# Designing a minibinder against an IclR family regulator

The target is an IclR family transcriptional regulator from Lactobacillales, or possibly one domain of it.

Target sequence: MQIEDEIYAISYKILKYQPSPLNEQQLIKVAKPYMQEFSQKTGETINLSILYRDEIYIIHSESGESYMLQSSLTPVTDLYCSSMGKIFLSEMAADELEKYYQKPLFKRTINTIIHYPDFCEEQQKIKQNHIAYDHEEYEYGLTCMATGLYQNGQLIAALGCSGPTTRLGFKSLAQLEENLKKTAETINQLLEV

Starting binder sequence: NREERRQARELLREARRAYRRAYRDGRVDYRDEDEISPDTRSGRFLYEDLAFARRALREAERQ

In silico complex, binder last:
């Protein structure tokens, strides 16, 4: 009985931690009001994502002005070609990062970064500026920016803004970046309690 | 006003550059950007980009 209960409890804990709804729900609850404020102020879509098995999962989204971004979003995407994915890649250990780039990566546009040395240059910028950009690397006409969410010094999620390239430029990439960083800073402070 | 029209024309030029890059890369089937729709294989975000720029220009020209 006791030995079987311990084995069952271990299995239950493992199953319960596979994208645990409680941990995700707590993160969403903290982040949602400030994501709403960002979207209302800027008119742009903001996404909250987590990393699971080398893929991005969007766990919450606040839609902006675009009707296309109000429809269901694909919750999973590759790391190398997305701004939120680049945030997670930038925090990987060097040997893990080099191994990731040894996979056959599809060059989606002329801007897609698919080689390790090129990403190391990008990683330097991300670490210095605390922002990652997808400059039409996933798709032509699409620009995205992202920053990290941290708890106890550990990257736990990414917060990203995406939209049509010229619309984001019209609203100023610098201004959107500043608003995204302020949103992330507020959420990070609440995650430390 | 005149500055708004100037800015809107710049937006349209930028959206057209993104379209031309996609066209040269073989991602869109038509040369005429007016025929891009959100249902094309690679045209969804280009459509929104061009639509925004065109709307901005129309609104600026009405004032």
């Amino acid at each position: 009985m006791q030995i079987e209960d311990e084995i069952y409890a271990i299995s239950y804990k493992i199953l319960k931690y596979q994208p645990s709804p409680l941990n995700e729900q707590q993160l969403i609850k903290v982040a949602k009001p400030y994501m709403q404020e960002f979207s209302q102020k800027t008119g742009e879509t903001i996404n909250l994502s987590i990393l699971y098995r080398d893929e991005i999962y969007i766990i919450h989204s606040e839609s902006g002005e675009s009707y296309m971004l109000q429809s269901s979003l694909t919750p999973v995407t590759d790391l190398y070609c997305s701004s939120m994915g680049k945030i997670f890649l930038s925090e990987m250990a060097a040997d893990e990062l080099e191994k990731y780039y040894q996979k056959p990566l599809f060059k989606r546009t002329i801007n897609t970064i698919i080689h390790y040395p090129d990403f190391c240059e990008e990683q330097q910028k991300i670490k210095q500026n605390h922002i990652a950009y997808d400059h039409e690397e996933y798709e032509y006409g699409l620009t995205c920016m992202a920053t990290g969410l941290y708890q106890n010094g550990q990257l736990i999620a990414a917060l990203g803004c995406s939209g049509p390239t010229t619309r984001l430029g019209f609203k100023s990439l610098a201004q959107l970046e500043e608003n995204l960083k302020k949103t992330a800073e507020t959420i990070n402070q609440l995650l430390e309690v | 006003n005149r500055e708004e029209r100037r800015q809107a024309r710049e937006l349209l030029r930028e959206a057209r550059r993104a379209y031309r890059r996609a066209y040269r890369d073989g991602r869109v089937d038509y040369r005429d950007e007016d025929e891009i729709s959100p249902d094309t294989r690679s045209g969804r975000f280009l459509y929104e980009d061009l639509a925004f720029a065109r709307r901005a220009l129309r609104e600026a020209e009405r004032q």

All structures and binding outcomes here are computed predictions, not measurements.

## The contact faces of the binder's helices

Q: Does L11G+D49K help or hurt the binder's predicted binding?

A: It hurts, and no reliable pose emerges. In the starting design, L11 on binder helix 1 rests against target T166 and F170. D49 on helix 2 lies against target P164 and T166, hydrogen bonding to the backbone of T165 and T166 and to the T166 side chain. Glycine removes a hydrophobic side chain, while lysine puts a long, positive one where a short hydrogen bond acceptor sat. Either swap could be responsible.

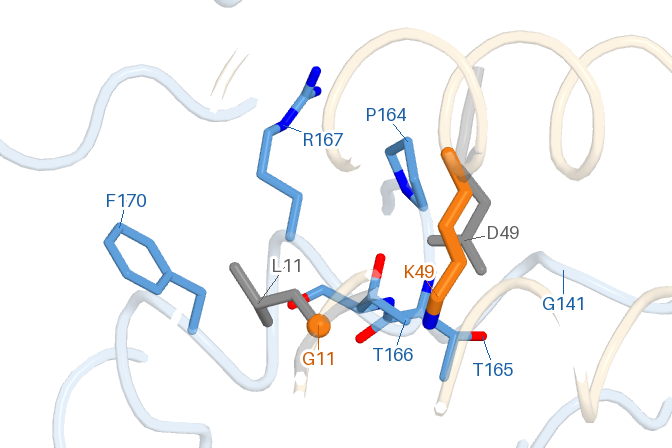
L11G+D49K laid onto the earlier pose near target P164, T165, T166 and F170, with old side chains gray, new ones orange and target residues blue. Each close-up shows one of several predicted models, with close polar atoms joined by dashes; a bond that most other predictions lack is treated as absent in the text.

Q: Following F45Q, how does the binder compare with the parent sequence, still the starting design?

A: It is predicted to bind worse. F45, on binder helix 2, covers target E139, G141 and L142, and with glutamine there the complex cannot be modelled with confidence. A polar amide is probably a poor cover for the leucine and glycine surface.

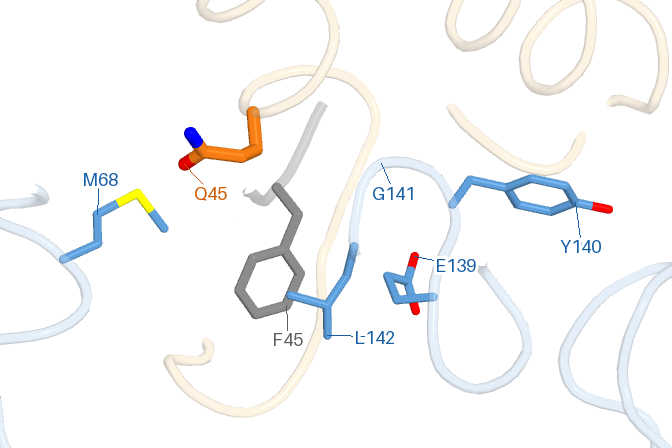
F45Q laid onto the earlier pose beside target E139, G141 and L142.

Q: Is the R44F+F52L variant predicted to bind more tightly than the parent sequence?

A: No, predicted binding is weaker, and the pose becomes uncertain. Both positions are on binder helix 2. R44 has no stable contact with the target, whereas F52 lies against target R167 and F170. Leucine may miss the broad contact that a ring offers an arginine and another ring, though the new phenylalanine at 44 could also be at fault.

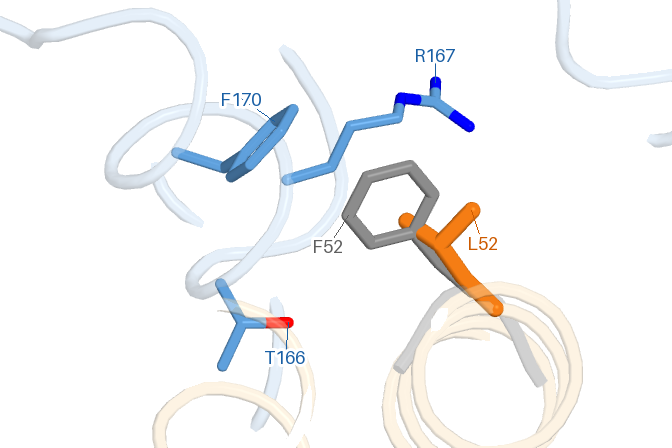
F52L laid onto the earlier pose beside target T166, R167 and F170.

Q: How does predicted binding shift, if at all, with S42A+F45I?

A: It shifts sharply upward. Binder I45 keeps the contacts of F45 with target E139, G141 and L142 and adds target L69. Binder position 42, also on helix 2, only grazes target E139 as either serine or alanine.

The surroundings adjust too. Binder R27 gains a salt bridge to target E139 but loses its hydrogen bond to the backbone of target R108, whose like charge is now close. Binder R41 bonds to the backbone of target S72, and binder R21 loses its salt bridge to target E136. A compact hydrophobic side chain may seat better at 45, and alanine may steady the helix, but their effects cannot be separated here. This variant becomes the parent sequence.

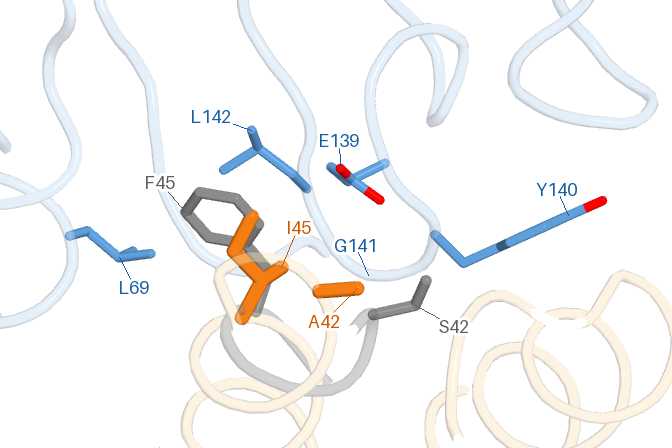
S42A+F45I with target L69, E139, G141 and L142.

Q: How does L11T+F52I look for binding?

A: Poor: predicted binding deteriorates greatly, and no trustworthy pose remains. In the parent sequence, binder L11 and F52 both touch target T166 and F170, and F52 also meets target R167. Threonine and isoleucine are smaller than the residues they replace, and both branch near the backbone. Together they may leave this patch poorly covered.

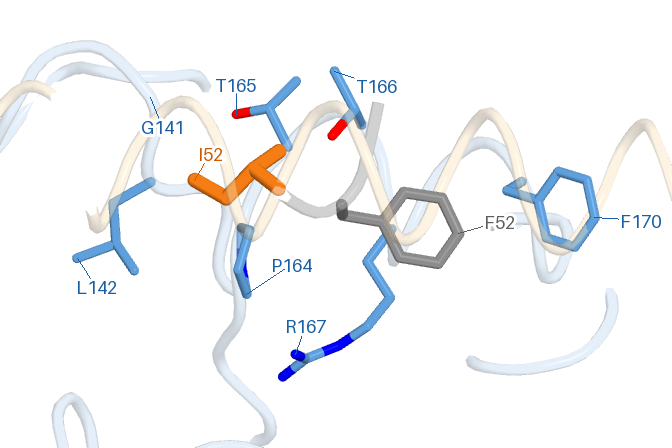
F52I laid onto the earlier pose near target T166, R167 and F170.

Q: Would you expect L11F+F52Y to help the binder engage the target?

A: No, it is predicted to hinder engagement severely, again without a dependable pose. This time both binder residues facing target T166 and F170 grow. A ring at 11 could crowd the site, or the tyrosine hydroxyl at 52 could lack a partner. Aromatic character at both positions is evidently not enough.

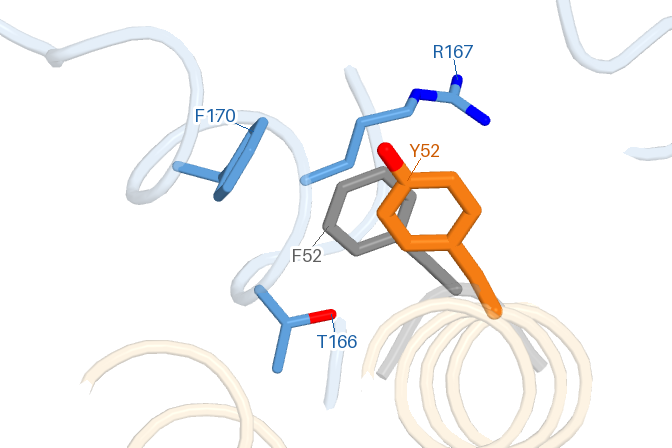
F52Y laid onto the earlier pose beside target T166, R167 and F170.

## The middle of binder helix 2

Q: Does L46M help or hurt?

A: It hurts predicted binding badly, leaving the binder's placement unresolved. Binder L46 leans on the ring of target Y140. Methionine is also hydrophobic, but it is unbranched and more flexible, so leucine's shape may matter, either against the target or within the binder's own fold.

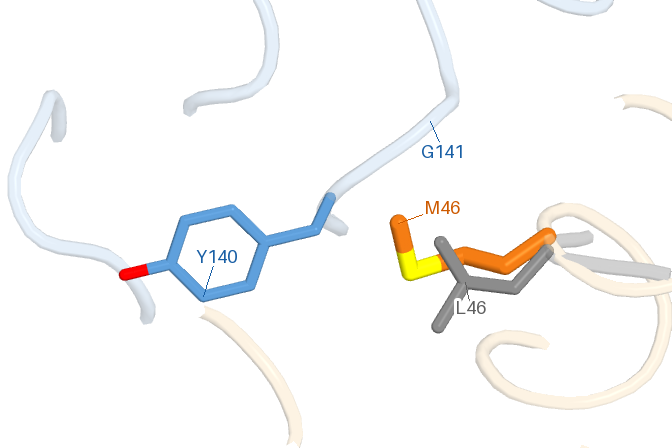
L46M laid onto the earlier pose beside target Y140 and G141.

Q: Following L46Q, how does the binder compare with the parent sequence?

A: It is predicted to bind far worse, with no convincing pose. Glutamine replaces the binder leucine beside target Y140 with a flexible, polar side chain. Since methionine fares badly too, polarity alone is an unlikely explanation, and the loss of leucine's branched shape fits both results.

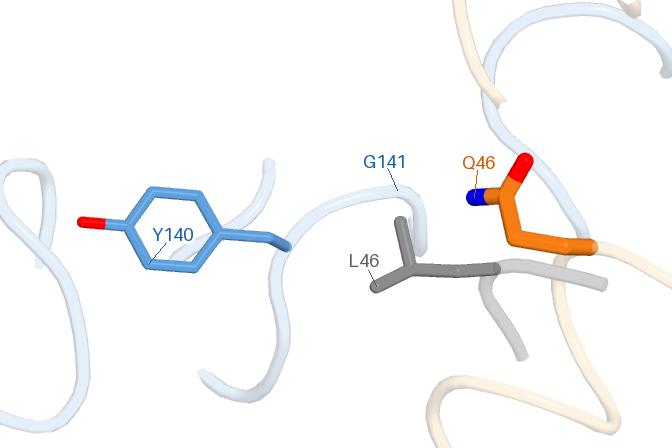
L46Q with target Y140 and G141.

Q: Is the D49M variant predicted to bind more tightly than the parent sequence?

A: No, predicted binding is much weaker, and the pose is unreliable. Binder D49 nestles against target G141, P164 and T166 and hydrogen bonds with T165 and T166, although it sits near the like charge of target E136. Methionine removes that charge, but it cannot reproduce the side chain's hydrogen bonds. The site probably needs a short polar group.

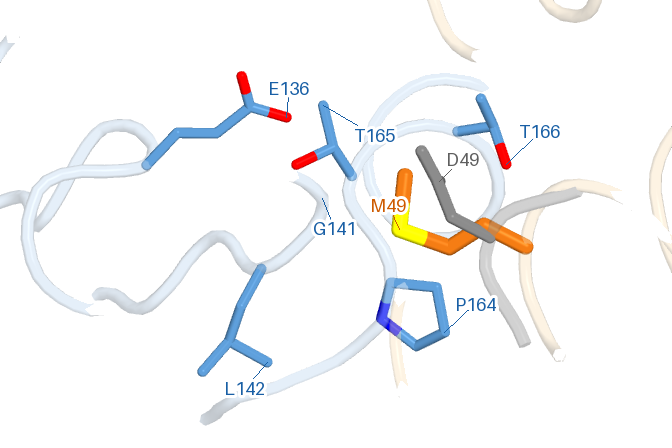
D49M laid onto the earlier pose among target E136, G141, P164, T165 and T166.

Q: How does predicted binding shift, if at all, with D49N?

A: It shifts strongly upward. Binder N49 retains aspartate's packing and its hydrogen bonds to the target's T165 and T166 backbone and T166 side chain. It also adds a bond to the backbone of target G141. Asparagine is about the same size as aspartate, but it is neutral and can donate hydrogen bonds as well as accept them. The gain plausibly comes from that extra bond and from ending the repulsion with target E136.

Elsewhere, binder E14 now touches target T166 and binder E48 touches target P164. Binder R41 lets go of target S72, and binder L46 loses contact with target Y140, which suggests that L46 matters for more than that contact. D49N is carried into the parent sequence.

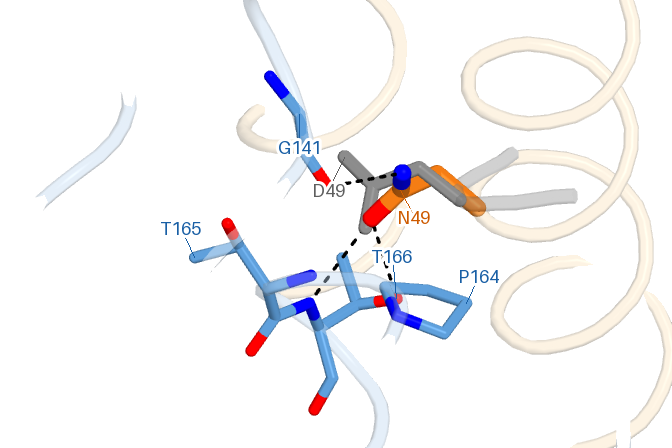
D49N with target G141, P164, T165 and T166.

## Along binder helix 1

Q: How does R21I look for binding?

A: Poor, with a large predicted decline. Binder R21 lies against target Y140, and isoleucine keeps that contact while adding target I110. Binder R27 and R41 also gain contacts, but binder E14 parts from target T166 and binder A18 from target Y140. Helix 1 may sit less well, although the contacts do not readily explain so large a drop.

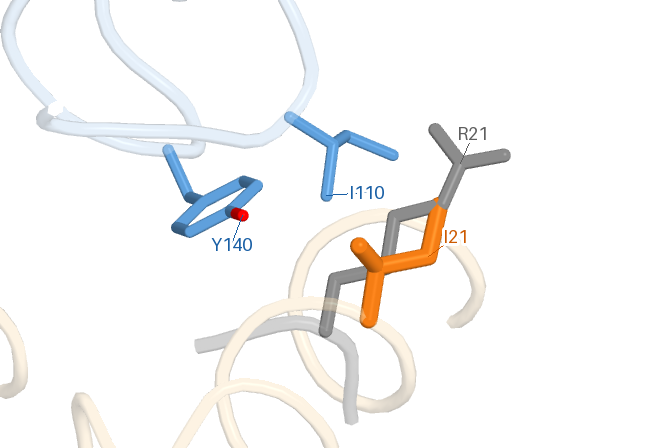
R21I with target I110 and Y140.

Q: Would you expect E14I+L50F to help the binder engage the target?

A: Yes, it is predicted to help. Binder E14 touches only target T166, while I14 reaches both T165 and T166. Isoleucine plausibly suits the methyl groups of these threonines better than a charged side chain does. Binder E48 also gains contact with target M68. Position 50, on binder helix 2, has no lasting target contact as leucine or phenylalanine, but it could act through the fold, so neither swap earns sole credit. Both join the parent sequence.

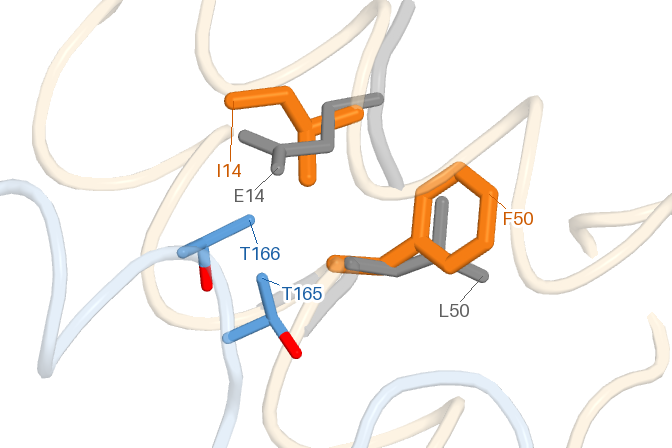
E14I+L50F with target T165 and T166.

## The binder's loop and its flanking helices

Q: Does S37T+A42S help or hurt?

A: Neither: predicted binding is about the same. Binder loop position 37 makes no regular target contact before or after. Restoring serine at binder position 42 turns a glancing contact with target E139 into a hydrogen bond, yet the pair brings no net gain. This hints that I45 mattered more than A42 when those two arrived together. The parent sequence is unchanged.

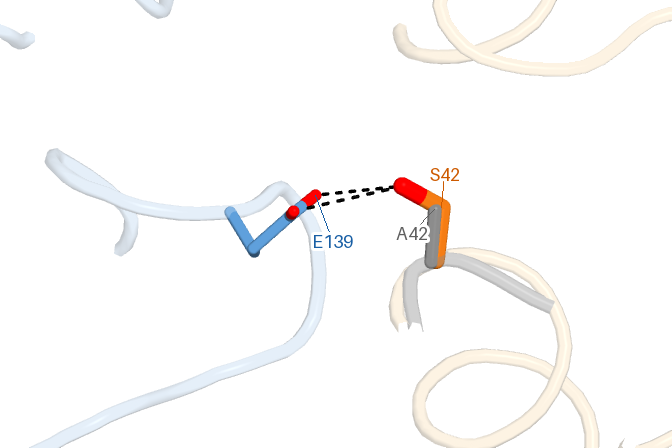
A42S beside target E139.

Q: Following R44H+I45W, how does the binder compare with the parent sequence?

A: It is predicted to bind much worse, and the pose moves. In the parent sequence, binder R44 rests on target M68 and L69, and binder I45 on target E139, G141 and L142. Neither replacement holds a stable target contact. Binder I14 also leaves target T165, and binder A18 leaves target Y140. Tryptophan may be too bulky for the site at 45, though the shorter reach of histidine at 44 could contribute.

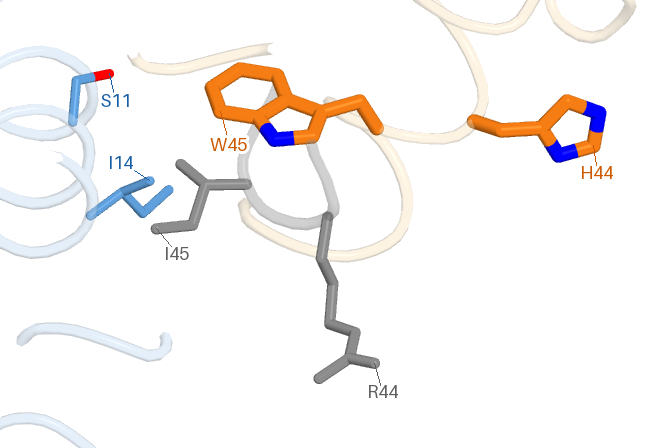
R44H+I45W with the old binder laid onto the new pose, showing the target's S11 and I14.

Q: Is the P38N variant predicted to bind more tightly than the parent sequence?

A: No, predicted binding is essentially unchanged. Position 38 is in the binder's loop, and neither residue stays in contact with the target. Proline's rigidity appears dispensable here, but the swap offers no advantage and is not kept.

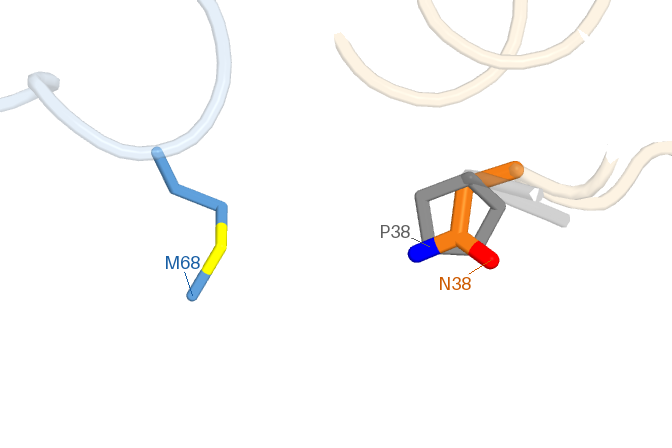
P38N with target M68.

Q: How does predicted binding shift, if at all, with L11S+R27I?

A: It hardly shifts. Binder S11 still touches target T166 but loses F170, while binder Q7 gains a hydrogen bond to that residue's backbone and binder A56 settles against it. In the binder's loop, I27 keeps the contact with target Y140. It gives up the salt bridge to target E139 and the bond to the backbone of target R108, but also sheds the repulsion from R108. Binder I45 gains target L69, and binder E48 loses target P164.

These gains and losses may cancel. Leucine at 11 is therefore not indispensable in this background, which cautions against blaming that position alone for the earlier paired declines. The parent sequence stays as it is.

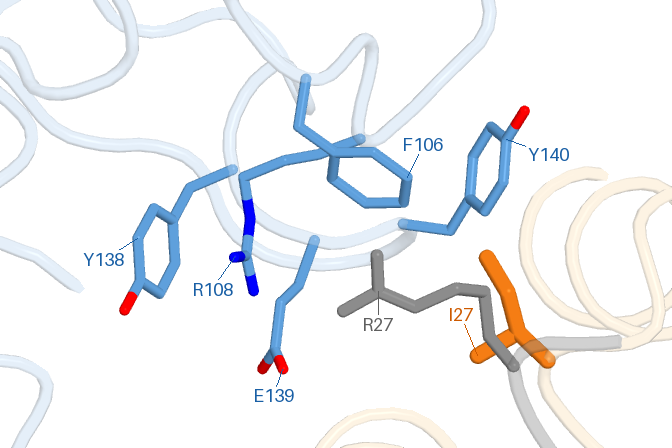
R27I with target R108, E139 and Y140.

## The interface as a whole

The best design carries E14I+S42A+F45I+D49N+L50F. It is predicted to bind far better than the starting design, with a confidently modelled interface.

Final binder sequence: NREERRQARELLRIARRAYRRAYRDGRVDYRDEDEISPDTRAGRILYENFAFARRALREAERQ

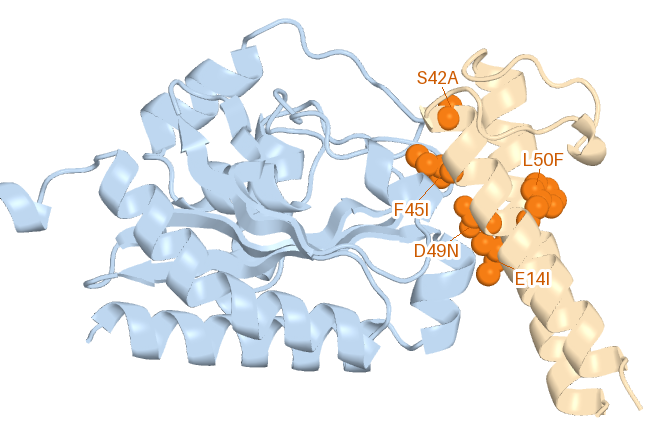
The final complex, with the target pale blue, the binder pale orange and side chains that differ from the start as orange spheres.

The predictions favor a binder that covers the target's E139 to L142 stretch and its P164 to F170 stretch. The clearest preference is at binder position 49, for a short, neutral asparagine that hydrogen bonds to target G141, T165 and T166. Aspartate does less well, and variants with methionine or lysine lose ground. At binder position 45, the favored design sets a compact hydrophobic isoleucine against target G141 and L142. Glutamine is disfavored there, as is tryptophan when paired with R44H.

The predictions also favor keeping binder L46, and keeping binder R21 against target Y140. Binder F52, facing target R167 and F170, is worth retaining because every variant that replaces it does worse, though each carries a second swap. Isoleucine at binder position 14, tested only with F50, appears to suit the target's paired threonines. Binder positions 37, 38 and 42 tolerate the swaps tried, as do 11 and 27 when changed together to serine and isoleucine. Overall, the predictions favor close fit and matched hydrogen bonds, and argue against extra bulk at 45 or an acidic side chain at 49, near target E136.